The nanobody covers a largely helical face of its target, a DUF3037 domain-containing protein from Bacteroidota, where hydrophobic side chains lie among arginines and loops. All structures and binding changes here come from computation, not from experiment.

Target: MQEKNLYEYAIIRLLPNVEREEFLNVGLILFCKHKKFIKVAFEVDENRLKAFATIDVDFIKRNLLAFQQIANADKDAGLVATFDLPSRFRWLTAMRSSMIQTSRPHPGMCADLEKTFDRIYAQLVSQMEE

Starting nanobody: EVQLVESGGGLVQPGGSLRLSCAASGRTSSIFLSGWFRQAPGKGRELVASIAGGGDFTYYPDSVEGRFTISRDNAKRMVYLQMNSLRAEDTAVYYCAAQAGHPFVDSTIYWGQGTQVTVSS

Predicted structure:
Amino acid sequence: MQEKNLYEYAIIRLLPNVEREEFLNVGLILFCKHKKFIKVAFEVDENRLKAFATIDVDFIKRNLLAFQQIANADKDAGLVATFDLPSRFRWLTAMRSSMIQTSRPHPGMCADLEKTFDRIYAQLVSQMEE
Amino acid sequence: EVQLVESGGGLVQPGGSLRLSCAASGRTSSIFLSGWFRQAPGKGRELVASIAGGGDFTYYPDSVEGRFTISRDNAKRMVYLQMNSLRAEDTAVYYCAAQAGHPFVDSTIYWGQGTQVTVSS
């Protein structure tokens, strides 16, 4: 028996200067309501970030960690961390005024959420070339 | 700094309605999330509604969904809570809250002083 799960994913983006609208793909968030699944992963390559912009790498790491903490409902991560799981996903993927943003959510169907996360992450986030 | 002042509380019969208002003043431009919380006697403070700065995101727990509606008017710096079909268990002090600053780091949560809502026959 193969159960199909409706999921949504969004690519996590870093915009060092939001007004310039230039970004790097740095992570992935994936959400499935019926399985109560949410997962965030990101990749911080300091050399790539510094080549992209003059930015505080430690500040970027703190922002990405906070994004992940909100998704996971960590108790010290502010008001949004107290929301239910679908609402945390919606808030995180609607933010447009922060240097950490996402693509719009993209729906899909899959049998295995963890494998699907890993596949999309490898396709859209991981660096396959130098 | 942000200051929040609630109004609109009072005594109402079961099945009735009330509209709470929250006026924000001070440095309100950095508010990215507003909400309403309540605290009944002897209980902890619980979230009952929230709304994002852009207005296109709202959240309600199951206990109030379908009965309460949060809304906002950015020009007037107001957040509202429309409460319908009130029940005795909705009796509580209702607090307005706002989170301001940077959404992921370096933010502050501000609270109003509260307004009493009593649902009693």

Numbering runs sequentially along each chain, without an antibody scheme. Initially, binder F104 in CDR3 nestles among target A66, F67, I70 and W91, CDR2 lies over target F83 to W91, and binder L33, F37 and I109 meet target L79. Swaps always refer to the binder. Each mutant is compared with the parent sequence, the best design so far, and its swaps are kept only if it becomes the new parent.

## Positions 57, 99 and 103

What do F57I in CDR2 and Q99M and P103E in CDR3 do?

They are predicted to be harmless, with no real gain. Binder I57 loses the contact with target R90 and W91, and binder M99 trades a backbone hydrogen bond to target L79 for packing on W91. In the shifted pose, binder E103 hydrogen-bonds to the backbone of target M99, perhaps offsetting those losses.

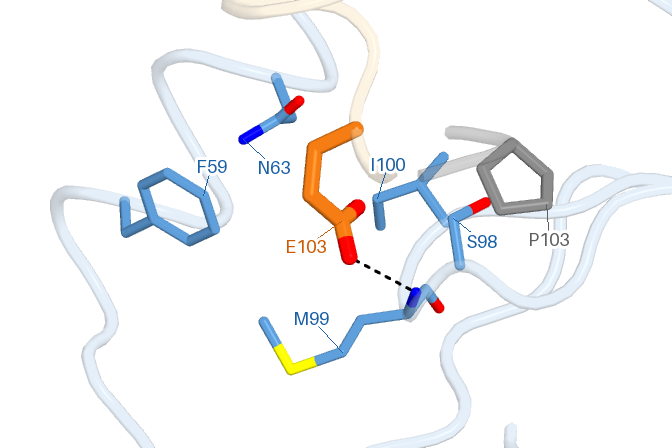
P103E near target F59, S98 and M99, with the old side chain gray, the new one orange and the target blue. Throughout, dashed lines are the polar contacts of just the one model drawn; the discussion ignores those that don't recur across predictions.

## Positions 33, 57 and 109

How does a mutant with L33K in CDR1, F57E and I109L in CDR3 fare?

The predicted effect is strongly negative, and no reliable pose emerges. Binder L33 and I109 touch target L79 in the parent, so a charge at 33 may be poorly accommodated. Glutamate also removes the ring lying against target W91.

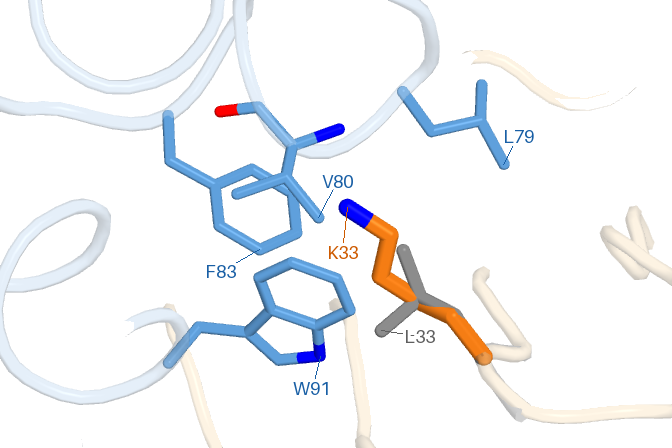
L33K overlaid on the parent's pose, near target L79, F83 and W91.

## Positions 50 and 106

What about S50K in CDR2 with D106L in CDR3?

The pair is computed to be very unfavorable, leaving the binder's placement uncertain. A long, charged lysine may not fit where serine meets target F83, and leucine removes an acid that grazes target R62.

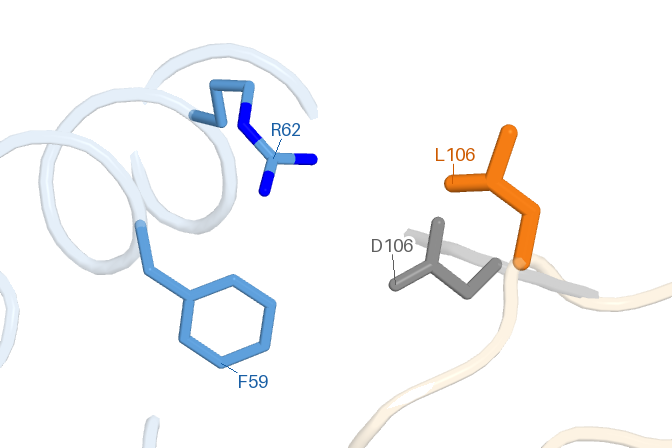
D106L overlaid on the parent's pose, near target F59 and R62.

## Positions 31 and 59

What follows from I31V in CDR1 and Y59F in CDR2?

The predicted effect is strongly positive, and this mutant becomes the parent sequence. The pose shifts, and binder F59 reaches target R90 and W91 as well as S87, which tyrosine already touched. Shedding the hydroxyl plausibly lets the ring settle against these side chains. Position 31 makes no lasting contact either way, though an indirect contribution remains possible.

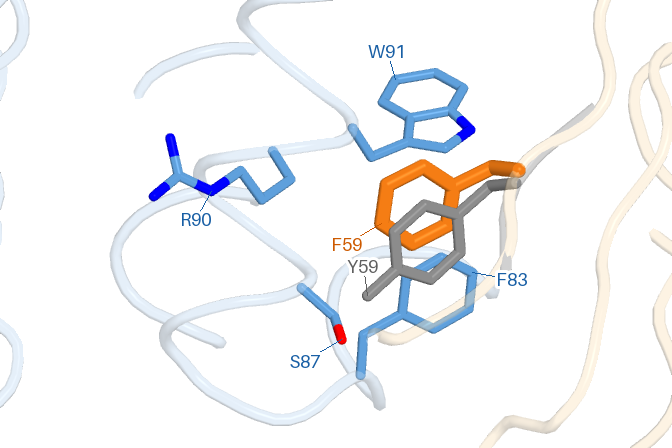
Y59F beside target S87, R90 and W91, with the old binder overlaid on the new pose.

## Positions 99, 103 and 106

How do Q99E, P103L and D106P change CDR3?

Together they are predicted to be helpful, and all enter the parent sequence. Binder E99 keeps glutamine's hydrogen bond to the target L79 backbone. Binder L103 rests on target W91 and M95, whereas proline only skimmed A66 and I70. Binder P106 has no steady contact but may stiffen the loop. Their separate contributions are unknown.

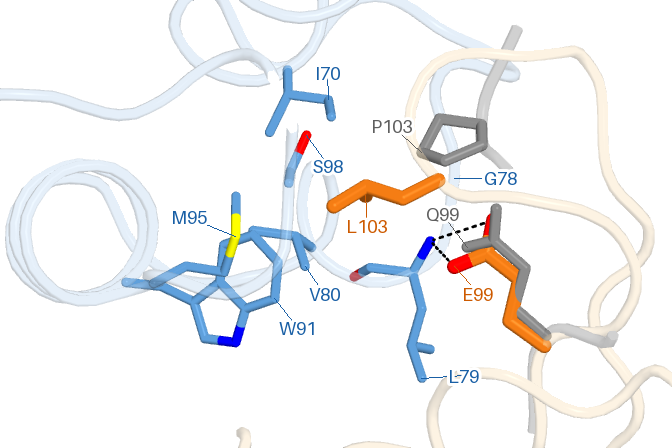
Q99E and P103L with target G78, L79, W91 and M95.

## Positions 57 and 104

What happens with F57L and F104Y?

The mutant is computed to be unfavorable. Binder L57 loses target W91 and M95, keeping A94 and adding R96. Binder Y104 stays among target A66, F67 and I70 and hydrogen-bonds to the I100 backbone, but neighboring L103 leaves target W91 and M95. The new polar contact may not repay the lost packing.

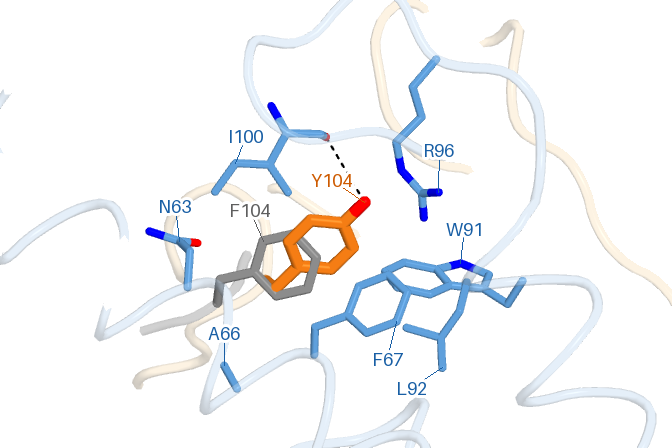
F104Y among target A66, F67, W91 and I100.

## Positions 56, 57 and 104

What if F57L comes with D56Y in CDR2 and F104D?

This is predicted to be very harmful, with no dependable pose. Binder D56 only brushes target S97, while F104 occupies the pocket lined by target F67, I70 and I100. Burying a short, charged aspartate there is the likeliest problem.

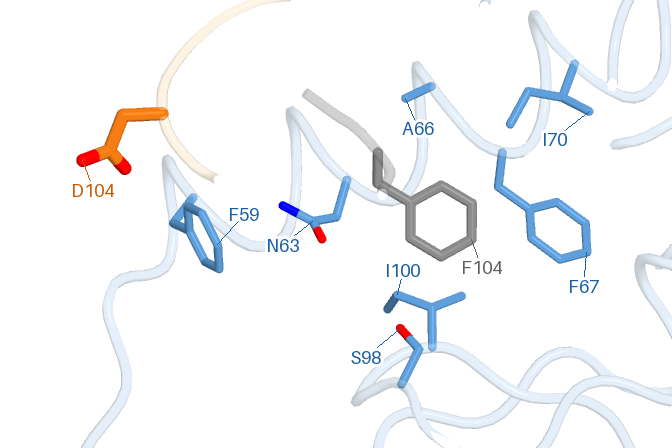
F104D overlaid on the parent's pose, among target F67, I70 and I100.

## Positions 57, 99 and 104

How do F57Y, E99L and F104L work out?

The predicted effect is sharply negative, and the complex cannot be modelled confidently. Leucine at 104 remains hydrophobic but may underfill the pocket. At 99, it cannot offer a side-chain hydrogen bond to the target L79 backbone, while tyrosine at 57 brings a hydroxyl toward target W91 and M95.

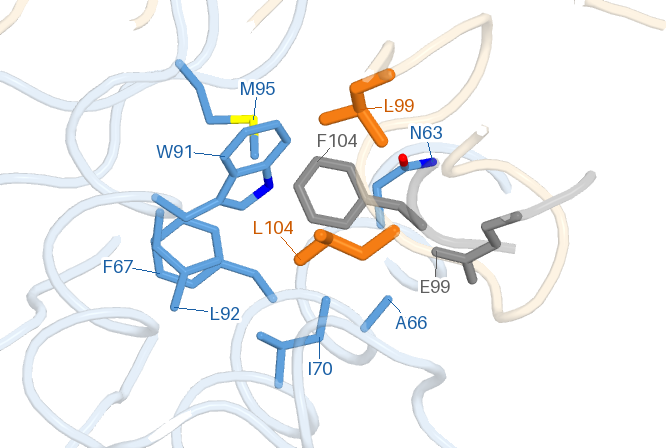
F104L and E99L with target F67, I70 and W91.

## Positions 50, 59 and 99

What is the result of S50L, F59Y and E99P?

The combination is computed to be highly unfavorable, and the binder adopts a different pose. Binder Y59 hydrogen-bonds to target R90 but loses S87 and W91. Binder L50 and P99 now meet target W91, and position 99 no longer holds the L79 backbone, which proline cannot hydrogen-bond through its side chain.

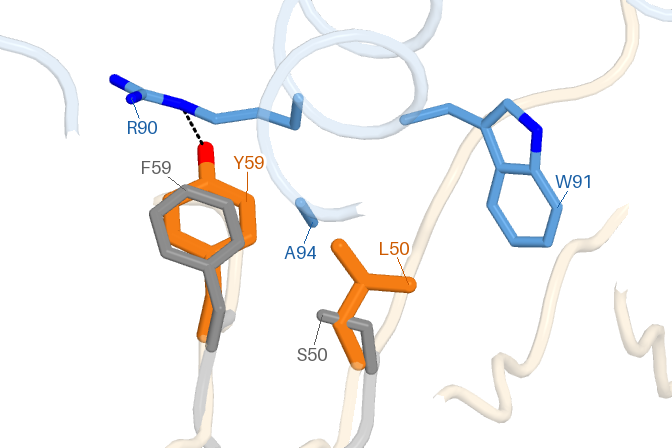
F59Y and S50L near target R90, W91 and A94, with the old binder overlaid on the new pose.

## Positions 33, 99 and 107

Where do L33E, E99I and the CDR3 swap S107K lead?

They are predicted to be very harmful, yielding no trustworthy pose. Glutamate puts a charge where leucine meets target L79 and W91, and isoleucine removes the polar group facing the L79 backbone. Binder S107 has no regular contact to lose, making the other swaps the likelier causes.

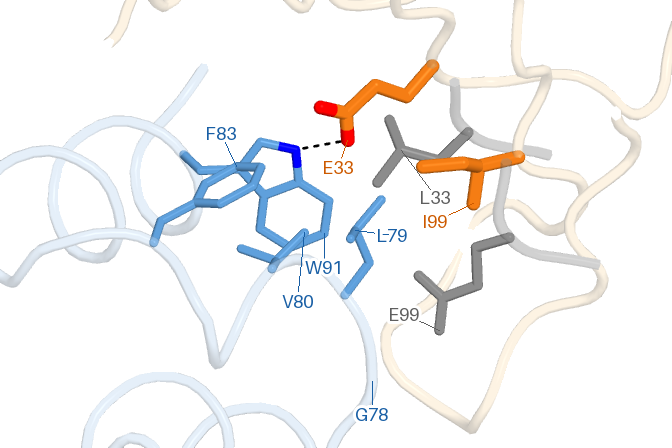
L33E and E99I with target L79, V80 and W91.

## Positions 31, 59 and 109

What comes of restoring earlier residues through V31I and F59Y, alongside I109T?

The predicted effect is strongly negative. As the pose shifts, binder Y59 loses target R90 and W91 and only grazes D84 and S87. The smaller, polar T109 lets go of target G78 and L79. Packing thus thins at both patches, while position 31 remains out of contact.

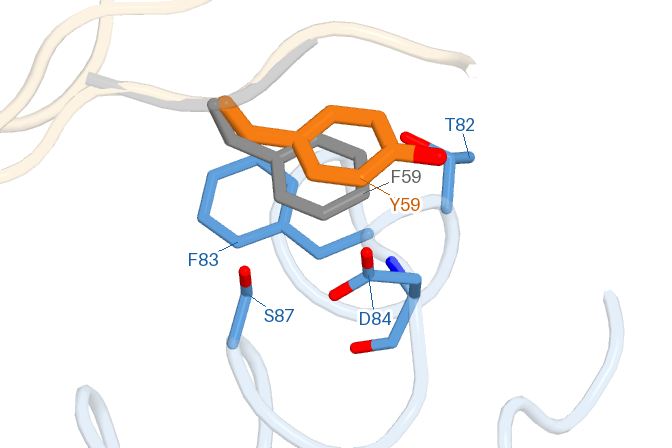
F59Y near target D84 and S87, with the old binder overlaid on the new pose.

## Positions 57, 59 and 103

What do the aromatic swaps F57W, F59Y and L103F bring?

They are computed to be very unfavorable. The pose moves, binder W57 retains only target A94, Y59 loses steady contact, and F103 scarcely reaches target N63 and S98. All three positions give up target W91, suggesting that the larger side chains fit poorly around it.

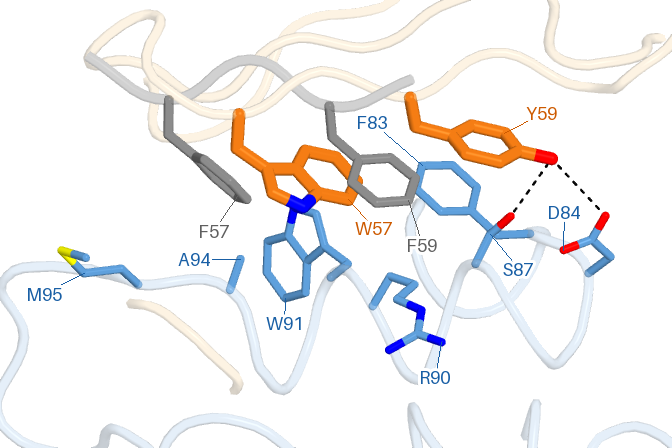
F57W and F59Y near target R90, W91 and A94.

## Positions 33, 54 and 59

How does the binder respond to L33F, G54N in CDR2, and F59I?

The mutant is predicted to be helpful and becomes the parent sequence. Binder F33 keeps target L79 and trades W91 for V80 and F83, plausibly covering that hydrophobic patch better. Binder I59 preserves contact with target S87, R90 and W91, so a ring seems unnecessary there. Binder N54 has no steady partner, while framework D62 gains a salt bridge to target K33.

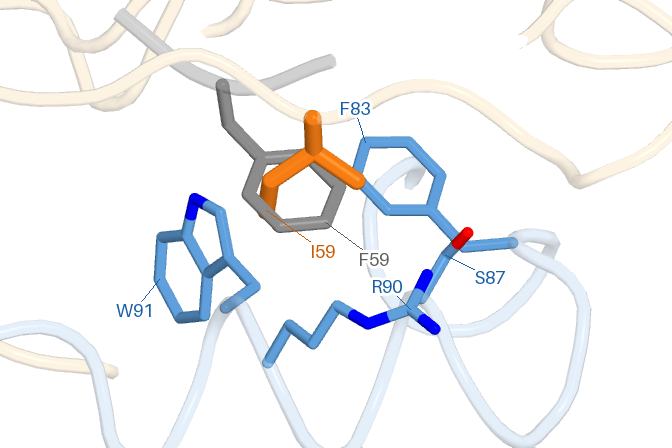
F59I beside target S87, R90 and W91.

## Positions 99 and 109

What do E99K and I109M do?

Their predicted effect is severely negative, with no convincing pose. In the parent, binder E99 hydrogen-bonds to the backbone of target L79 and V80. Lysine reverses the charge and cannot accept those bonds. Flexible methionine may also fit target L79 less snugly than isoleucine.

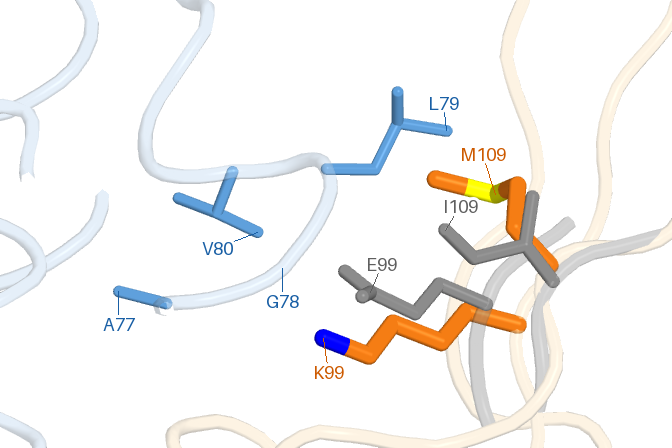
E99K and I109M overlaid on the parent's pose, near target G78, L79 and V80.

## Positions 99, 103 and 105

What about E99Q, L103N and V105R, all in CDR3?

The set is predicted to be very harmful. Binder Q99 moves to target W91 and loses the backbone bonds, although glutamine reached L79 in earlier designs. Binder N103 barely meets target F59 and N63, where leucine packed. Binder R105 replaces valine's packing with a positive charge near target R62, probably causing repulsion.

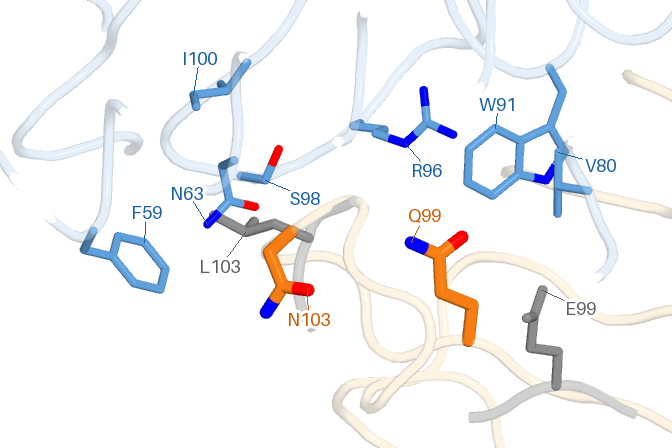
L103N and E99Q with target F59, N63, V80 and W91.

## Positions 33, 97 and 109

How do F33I, A97N in CDR3, and I109L turn out?

The mutant is computed to be highly unfavorable, and its pose is unresolved. All three positions border target L79. Isoleucine may fall short of phenylalanine's reach to target V80 and F83, while asparagine brings a polar group to a hydrophobic spot.

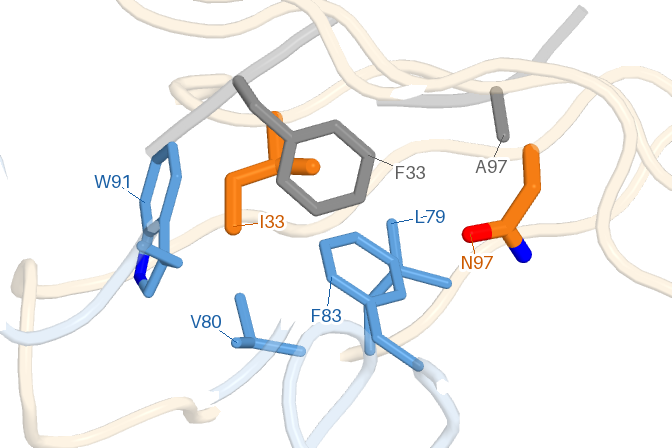
F33I and A97N near target L79, V80 and F83.

## Positions 97 and 103

What happens with A97V and L103V?

The predicted effect is strongly negative, even though binder V97 packs against target L79, which alanine only brushed. The shorter V103 leaves target F59, N63 and M99 for W91 and R96. Binder E99 and P106 lose target G78, and F104 loses its backbone hydrogen bond to target N63, suggesting that CDR3 is unsettled.

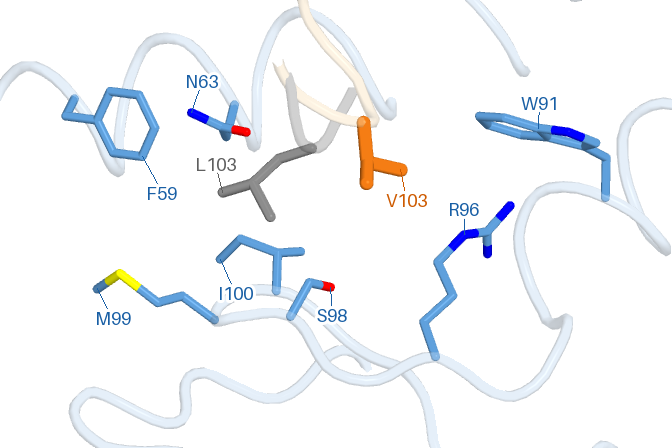
L103V with target F59, N63, W91 and R96.

## What this target wants

The best design carries I31V, L33F, G54N, Y59I, Q99E, P103L and D106P. It is predicted to bind far better than the start, with a confidently modelled interface.

Final nanobody: EVQLVESGGGLVQPGGSLRLSCAASGRTSSVFFSGWFRQAPGKGRELVASIAGNGDFTIYPDSVEGRFTISRDNAKRMVYLQMNSLRAEDTAVYYCAAEAGHLFVPSTIYWGQGTQVTVSS

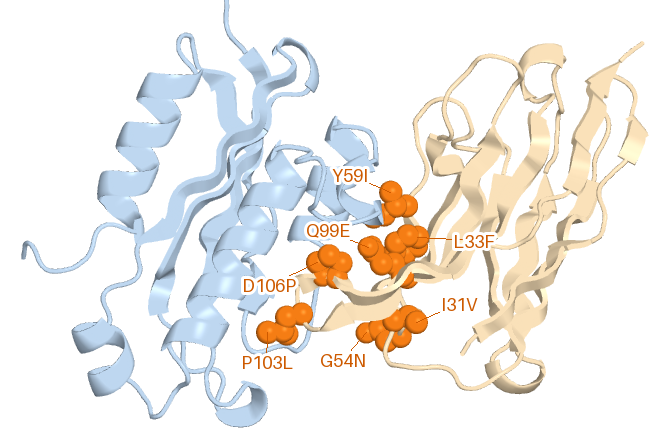
The final complex, with the target pale blue, the binder pale orange and side chains that differ from the start as orange spheres.

The predictions favor close hydrophobic packing, though every mutant combines swaps, so individual preferences remain inferences. Binder F104 fills the pocket around target A66, F67 and I100, flanked by L103 and V105 near target N63. Binder F33 and I109, supported by framework F37, L47 and W111, cover target L79, V80 and F83. Around target W91, the favored residues are phenylalanine at binder 57 and isoleucine or phenylalanine at 59.

The favored polar contacts are binder E99 accepting hydrogen bonds from the target L79 and V80 backbone, and binder D62 pairing with target K33. The predictions argue against charges at binder 33 and 104, tyrosine at 59, larger residues at 50 and 97, and a positive charge beside target R62.